How can a small helical protein grip a surface where oily side chains lie among positive charges? It has to cover the nonpolar groups without stranding polar ones away from water. That is the problem posed here by an unannotated protein from Actinomycetes, possibly a single domain of it.

Target: MFIFGAIDFSAALVRVGKLLGFKVTVVDARPIFATKKRFQEADEVVVDWPHRWLEKQHVDPRTVIAVLTHDAKFDVPALVIALRTNAGYVGAMGSRRTHEDRLARLKEAGLTDDELARLYSPIGLDLGARTPEETAISIAAQMVQSRWGGTGASLATRSGPIHPGAPR

Starting binder, 79 residues: QTFEEALREAFEEFDGLKEVIREEEFSEAEAREYFRYFARYTRDLLEMYARSEEERRIGERVLREFRRRFEEFIEERSQ

Computed backbone of the complex, before any changes:
Amino acid sequence: MFIFGAIDFSAALVRVGKLLGFKVTVVDARPIFATKKRFQEADEVVVDWPHRWLEKQHVDPRTVIAVLTHDAKFDVPALVIALRTNAGYVGAMGSRRTHEDRLARLKEAGLTDDELARLYSPIGLDLGARTPEETAISIAAQMVQSRWGGTGASLATRSGPIHPGAPR
Amino acid sequence: QTFEEALREAFEEFDGLKEVIREEEFSEAEAREYFRYFARYTRDLLEMYARSEEERRIGERVLREFRRRFEEFIEERSQ
Repeated sequence: MFIFGAIDFSAALVRVGKLLGFKVTVVDARPIFATKKRFQEADEVVVDWPHRWLEKQHVDPRTVIAVLTHDAKFDVPALVIALRTNAGYVGAMGSRRTHEDRLARLKEAGLTDDELARLYSPIGLDLGARTPEETAISIAAQMVQSRWGGTGASLATRSGPIHPGAPR
Repeated sequence: QTFEEALREAFEEFDGLKEVIREEEFSEAEAREYFRYFARYTRDLLEMYARSEEERRIGERVLREFRRRFEEFIEERSQ
């Protein structure tokens, strides 16, 4: 799990990511935010530009990427690279307006519609989340749903097996 | 964002770095490591917004001033 942006919200996602058995790396270019003391539960805390760090990483379908800053100088370059990897999940935090501006900039950078369709923005499931922890759960639930192809529907309102079988 | 805004941010972030070093009780080695991160980030930011040779010279001068102030800060902490 790669978390880009060392904000207070990021700490909640680190805890949830560790609970799910992820190796969790927090990356932020700004040294005052990306300290080991603030992210003690993370496996790694990196002070670097997220896009420069990501270019050096091995990325596979088990990799999940969450962009949690709202600053285009960090977010757009990181997403250009992330959406061209085979990462299993790429999400970005922001308002609907931030998402629209971000999409325009990503198109200007030459991303195709197919590459852009891989982006979860705004990040997370609509759970009505109000706390950092509840929002971290909504993000992590979307990561799990994306991995296994789950519908996200209430099991109480569905018929058939709880695990409806791998291929269909 | 302008070069002048980037300079203002750099000075604010330098003050923030000193606060983090104090509050999180960094060793001298950790403090020096984080100053190197600060200097790298600050150079990258100032180069991103510099539009003239004059602004590039200003950025280099400011980075040298941050190093001088950081060494003073470290000496004061060790007393």

Every structure and every effect on binding here is computed, not measured. Each candidate is compared with the parent sequence, the best design so far. Substitutions are always in the binder.

## Candidate 1

How do Val20Ile and Tyr41Ser change binding to the target?

Prediction: They erode it severely, and no reliable complex emerges.

In the parent, first-helix Val20 rests against target Ile32, while second-helix Tyr41 covers target Ala29, Arg30, Trp49 and Phe74. Serine is probably too small to replace that ring, though Ile20 may share the blame.

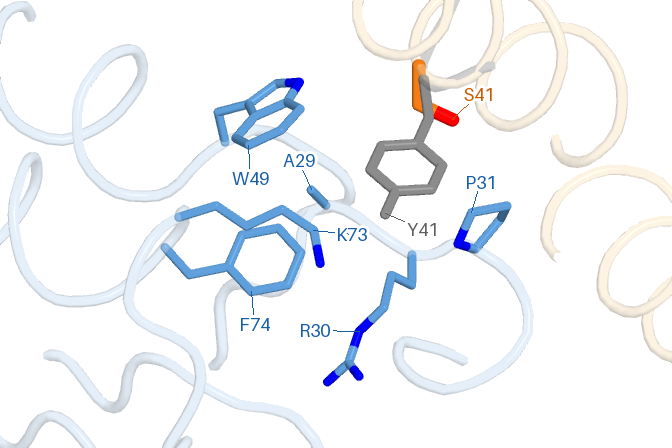
Tyr41Ser overlaid on the parent's pose near target Arg30, Trp49 and Phe74, with the old side chain gray, the new orange and target residues blue. Throughout, dashed lines are the polar contacts of just the one model drawn; the text goes by what most predictions agree on, which may be fewer bonds.

## Candidate 2

What do Leu17Met and Phe26Glu mean for target engagement?

Prediction: Probably far weaker engagement, with no dependable pose.

Leu17 only grazes target Ile32, and Phe26, in a loop, grazes target Thr35. Such light contacts do not explain the loss.

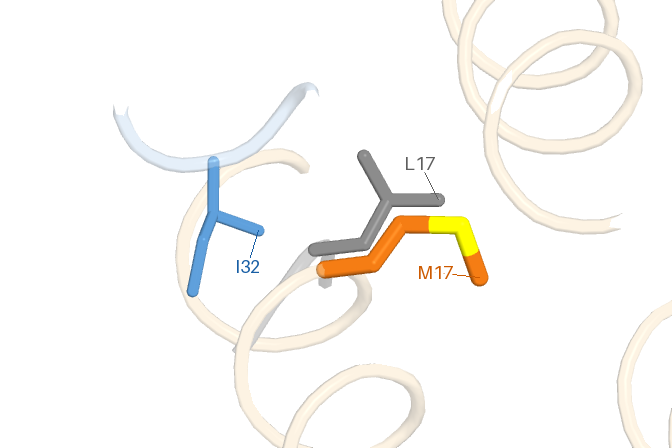
Leu17Met beside target Ile32.

## Candidate 3

Should the Glu24Arg, Phe38Met variant bind worse than the parent?

Prediction: Yes, far worse, and its placement is uncertain.

The parent's Glu24 hydrogen-bonds to target Thr35, lies against Lys37 and forms a salt bridge with Arg38. Arginine would plausibly be repelled here. The effect of replacing Phe38, which brushes target Pro31, cannot be separated out.

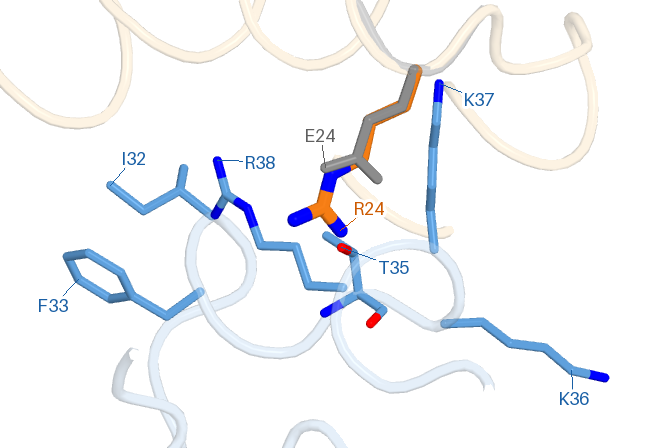
Glu24Arg overlaid on the parent's pose near target Thr35, Lys37 and Arg38.

## Candidate 4

How does Glu13Asp affect binding?

Prediction: It boosts binding, and this candidate becomes the parent.

First-helix Glu13 skims target Arg30 and Ile32, whereas the shorter aspartate skims only Ile32. No new contact accounts for the gain.

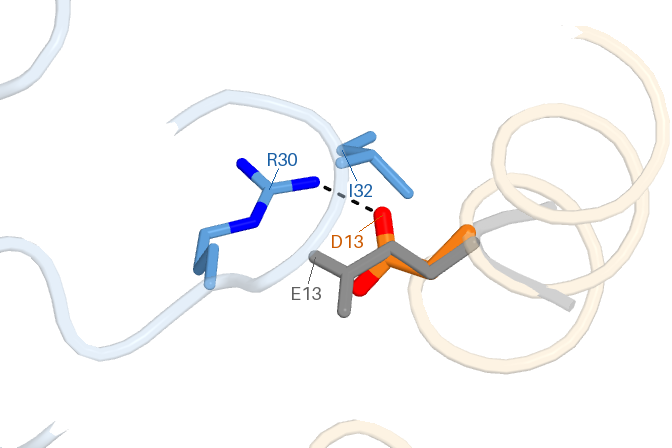
Glu13Asp near target Arg30 and Ile32.

## Candidate 5

What follows for engagement from Arg8Ala and Asp13His?

Prediction: Probably stronger engagement, so both are carried forward.

Position 8 has no lasting target contact before or after. His13 settles against target Arg30 and Ile32, and binder Met48 gains contact with target Lys73. The ring's broader surface may help, though neither substitution is tested alone.

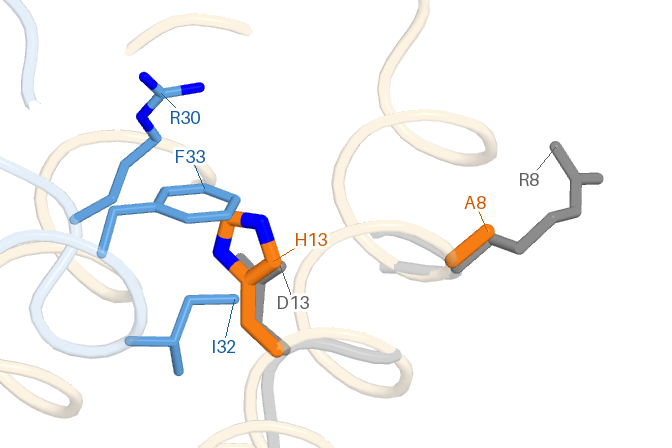
Asp13His and Arg8Ala, with target Arg30, Ile32 and Phe33.

## Candidate 6

Would Glu24Asp with Tyr37His weaken binding?

Prediction: Yes, it should bind worse, and the parent stands.

Asp24 forms a salt bridge with target Lys37 but loses Thr35, perhaps for lack of reach. Second-helix His37 keeps the tyrosine's contacts with target Pro31 and Val47. Binder Arg40 also loses its hydrogen bond to the Val47 backbone.

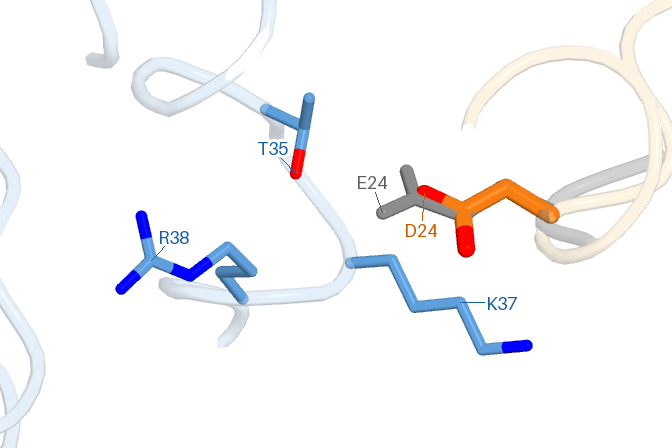
Glu24Asp near target Thr35, Lys37 and Arg38.

## Candidate 7

What do Phe38Ile and Tyr41Leu do to binding?

Prediction: They erode it sharply, leaving no trustworthy pose.

Phe38 has little contact to lose, but Tyr41 stretches from target Ala29 and Arg30 to Trp49 and Phe74. Leucine is hydrophobic but lacks the flat ring. Together with the serine result, this suggests that position 41 needs an aromatic face, although both tests include a second substitution.

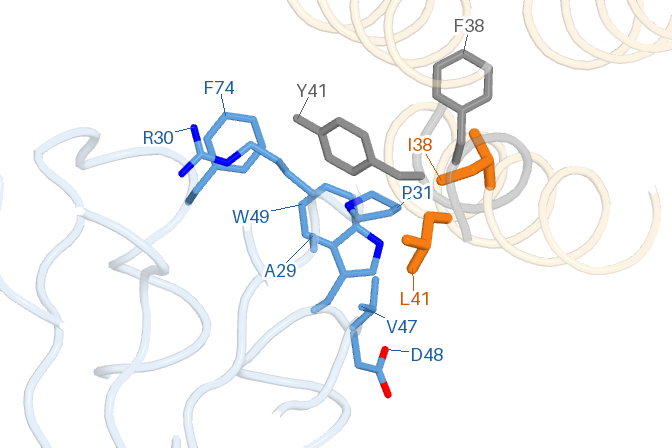
Tyr41Leu and Phe38Ile near target Arg30, Pro31, Trp49 and Phe74.

## Candidate 8

How should engagement respond to Gly16His and Tyr49Lys?

Prediction: Probably with a large drop.

His16 presses on target Ile32, which glycine scarcely reaches. Lys49 gives up the tyrosine's slight contact with target Lys73, and binder Met48 loses Lys73 too. Repulsion between the lysines, or crowding at position 16, could be responsible.

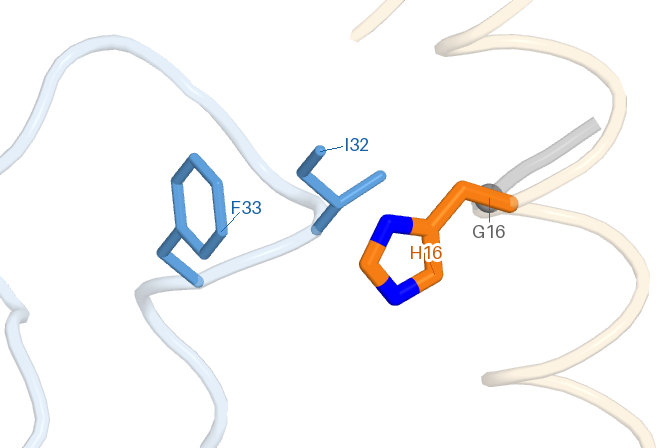
Gly16His beside target Ile32 and Phe33.

## Candidate 9

Is the Tyr37Asn, Phe38Asn variant likely to bind worse than the parent?

Prediction: Yes, worse.

Asn37 still meets target Pro31 and Val47, Asn38 still brushes Pro31, and binder Glu9 gains a salt bridge with target Lys73. Small polar amides presumably cover this nonpolar patch less well than rings, even with the same neighbours.

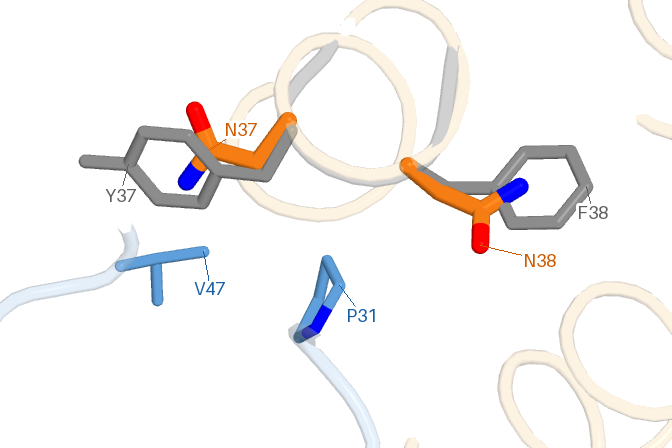
Tyr37Asn and Phe38Asn near target Pro31 and Val47.

## Candidate 10

How does Glu24Asn alter binding?

Prediction: It erodes binding drastically, and the pose becomes unreliable.

Here the effect belongs to one substitution. Glu24 hydrogen-bonds to target Thr35 and leans on Lys37, and asparagine is both shorter and neutral. Since the aspartate variant at least keeps a pose, charge and reach may both matter.

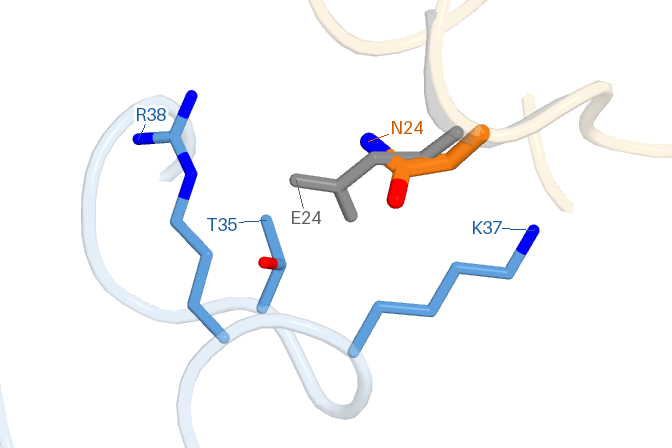
Glu24Asn overlaid on the parent's pose near target Thr35, Lys37 and Arg38.

## Candidate 11

What is the consequence of Arg61Glu for engagement?

Prediction: Probably little change, and the parent is retained.

Neither side chain at this third-helix position makes steady contact with the target, which likely explains why a charge reversal is tolerated.

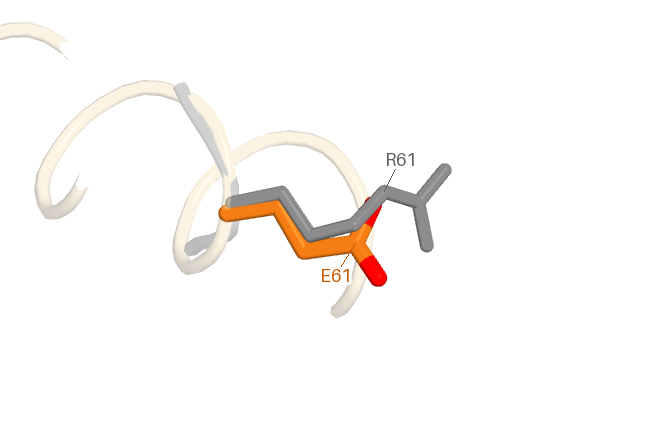
Arg61Glu, with no target residue close enough to be drawn.

## Candidate 12

Should Phe38Leu with Glu55Gln bind worse than the parent?

Prediction: No, it should bind better, and it becomes the new parent.

Leu38 sits snugly against target Pro31, which phenylalanine only skims. Position 55, in the third helix, has no steady contact either way. A better nonpolar fit is the likely reason, though Gln55 may contribute.

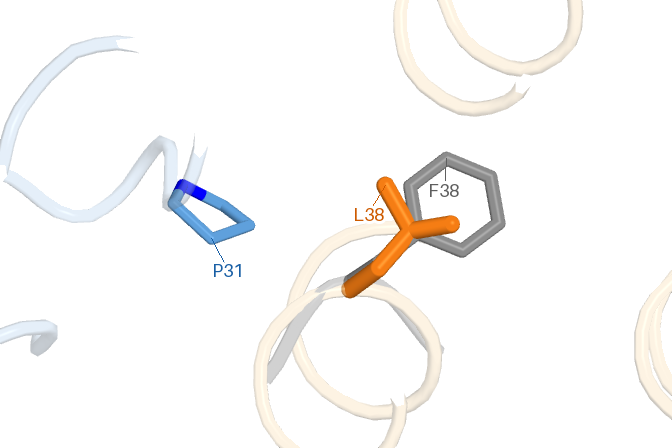
Phe38Leu beside target Pro31.

## Candidate 13

How do Val20Ala and Leu38Arg change binding?

Prediction: They erode it heavily, with no credible pose remaining.

The parent's Val20 and Leu38 cover target Ile32 and Pro31, respectively. Alanine offers less surface and arginine brings charge to a nonpolar spot, so either could do the damage.

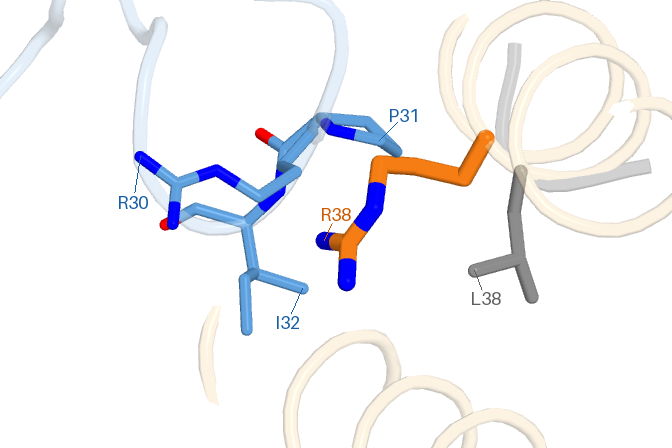
Leu38Arg overlaid on the parent's pose near target Arg30, Pro31 and Ile32.

## Candidate 14

What do His13Trp and Tyr34Arg mean for engagement?

Prediction: Probably much weaker engagement.

Trp13 adds target Phe33 to the histidine's contacts, and binder Leu17 closes on Ile32. In the second helix, Arg34 keeps the tyrosine's hydrogen bond to the target Ala34 backbone and adds one to the Pro31 backbone, but stops packing against Pro31, Thr35 and Val47. That lost packing may outweigh the gains.

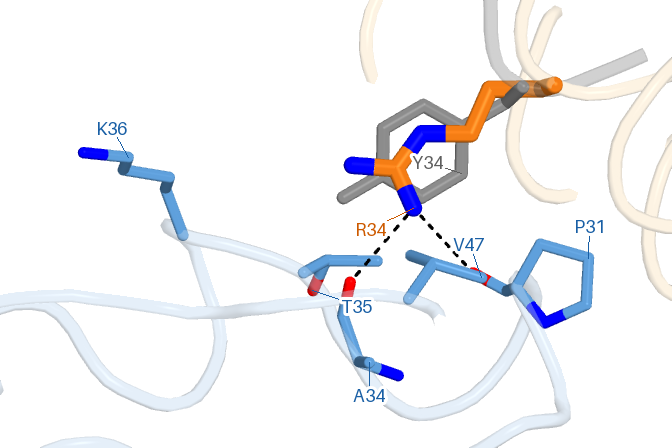
Tyr34Arg near target Pro31, Ala34, Thr35 and Val47.

## Candidate 15

Would Tyr37Phe bind worse than the parent?

Prediction: No, about the same, and the parent stays.

Phenylalanine keeps the contacts with target Pro31 and Val47, while binder Glu23 gains a backbone hydrogen bond to target Lys37. The hydroxyl at position 37 seems dispensable.

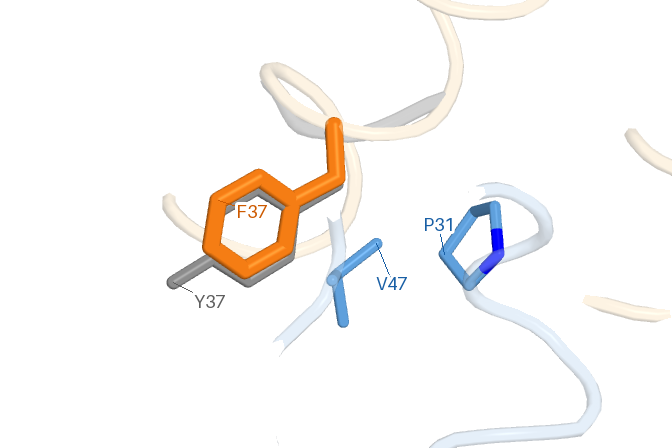
Tyr37Phe beside target Pro31 and Val47.

## Candidate 16

How do Leu17Gly and Arg40Lys affect binding?

Prediction: They erode it greatly.

Gly17 still grazes target Ile32, but glycine can destabilize a helix. Lys40 loses the arginine's hydrogen bond to the target Val47 backbone and sits near the like charge of Arg52. Binder Glu24 also lets go of Thr35, and Tyr34 switches backbone partners, suggesting a shifted interface.

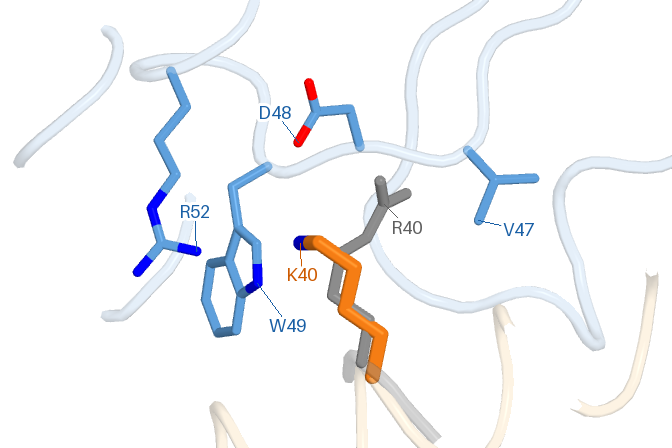
Arg40Lys near target Val47, Asp48, Trp49 and Arg52.

## The resulting design

Candidate 12 is the best overall, carrying Arg8Ala, Glu13His, Phe38Leu and Glu55Gln. It is predicted to bind far better than the starting design, with a confidently modelled interface.

Final binder: QTFEEALAEAFEHFDGLKEVIREEEFSEAEAREYFRYLARYTRDLLEMYARSEEQRRIGERVLREFRRRFEEFIEERSQ

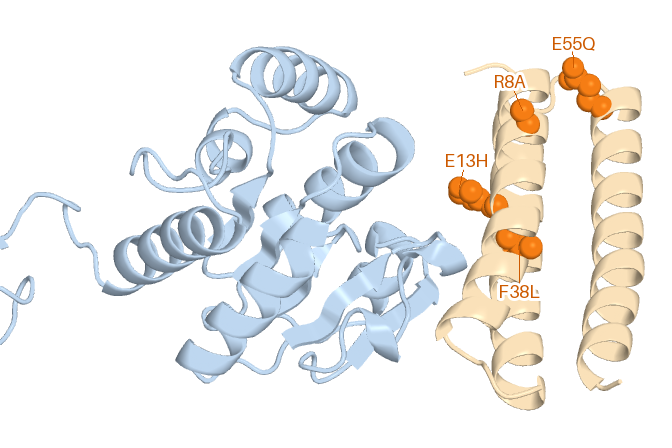
The final complex, with the target pale blue, the binder pale orange and side chains that differ from the start as orange spheres.

## What this target wants

The predictions favor nonpolar cover for target Pro31, Ile32 and Val47, supplied by the binder's Val20, Tyr34, Leu38 and either tyrosine or phenylalanine at 37. They also favor His13 against target Arg30 and Ile32, and Tyr41 across Ala29, Arg30, Trp49 and Phe74.

Among polar contacts, binder Glu24 at target Thr35 and Lys37 has the clearest support, and Arg40 at the Val47 backbone appears worth keeping. Binder Asp44 engages target Trp49 and Arg52, Glu9 and Leu45 meet Lys73, and Met48 touches Trp49 and Lys73, but these binder positions are never varied.

The predictions argue against shortening or neutralizing Glu24. More tentatively, since the evidence comes from paired substitutions, they disfavor removing the rings at 34 and 41, putting polar side chains at 37 and 38, and adding positive charge near the target's lysines and arginines.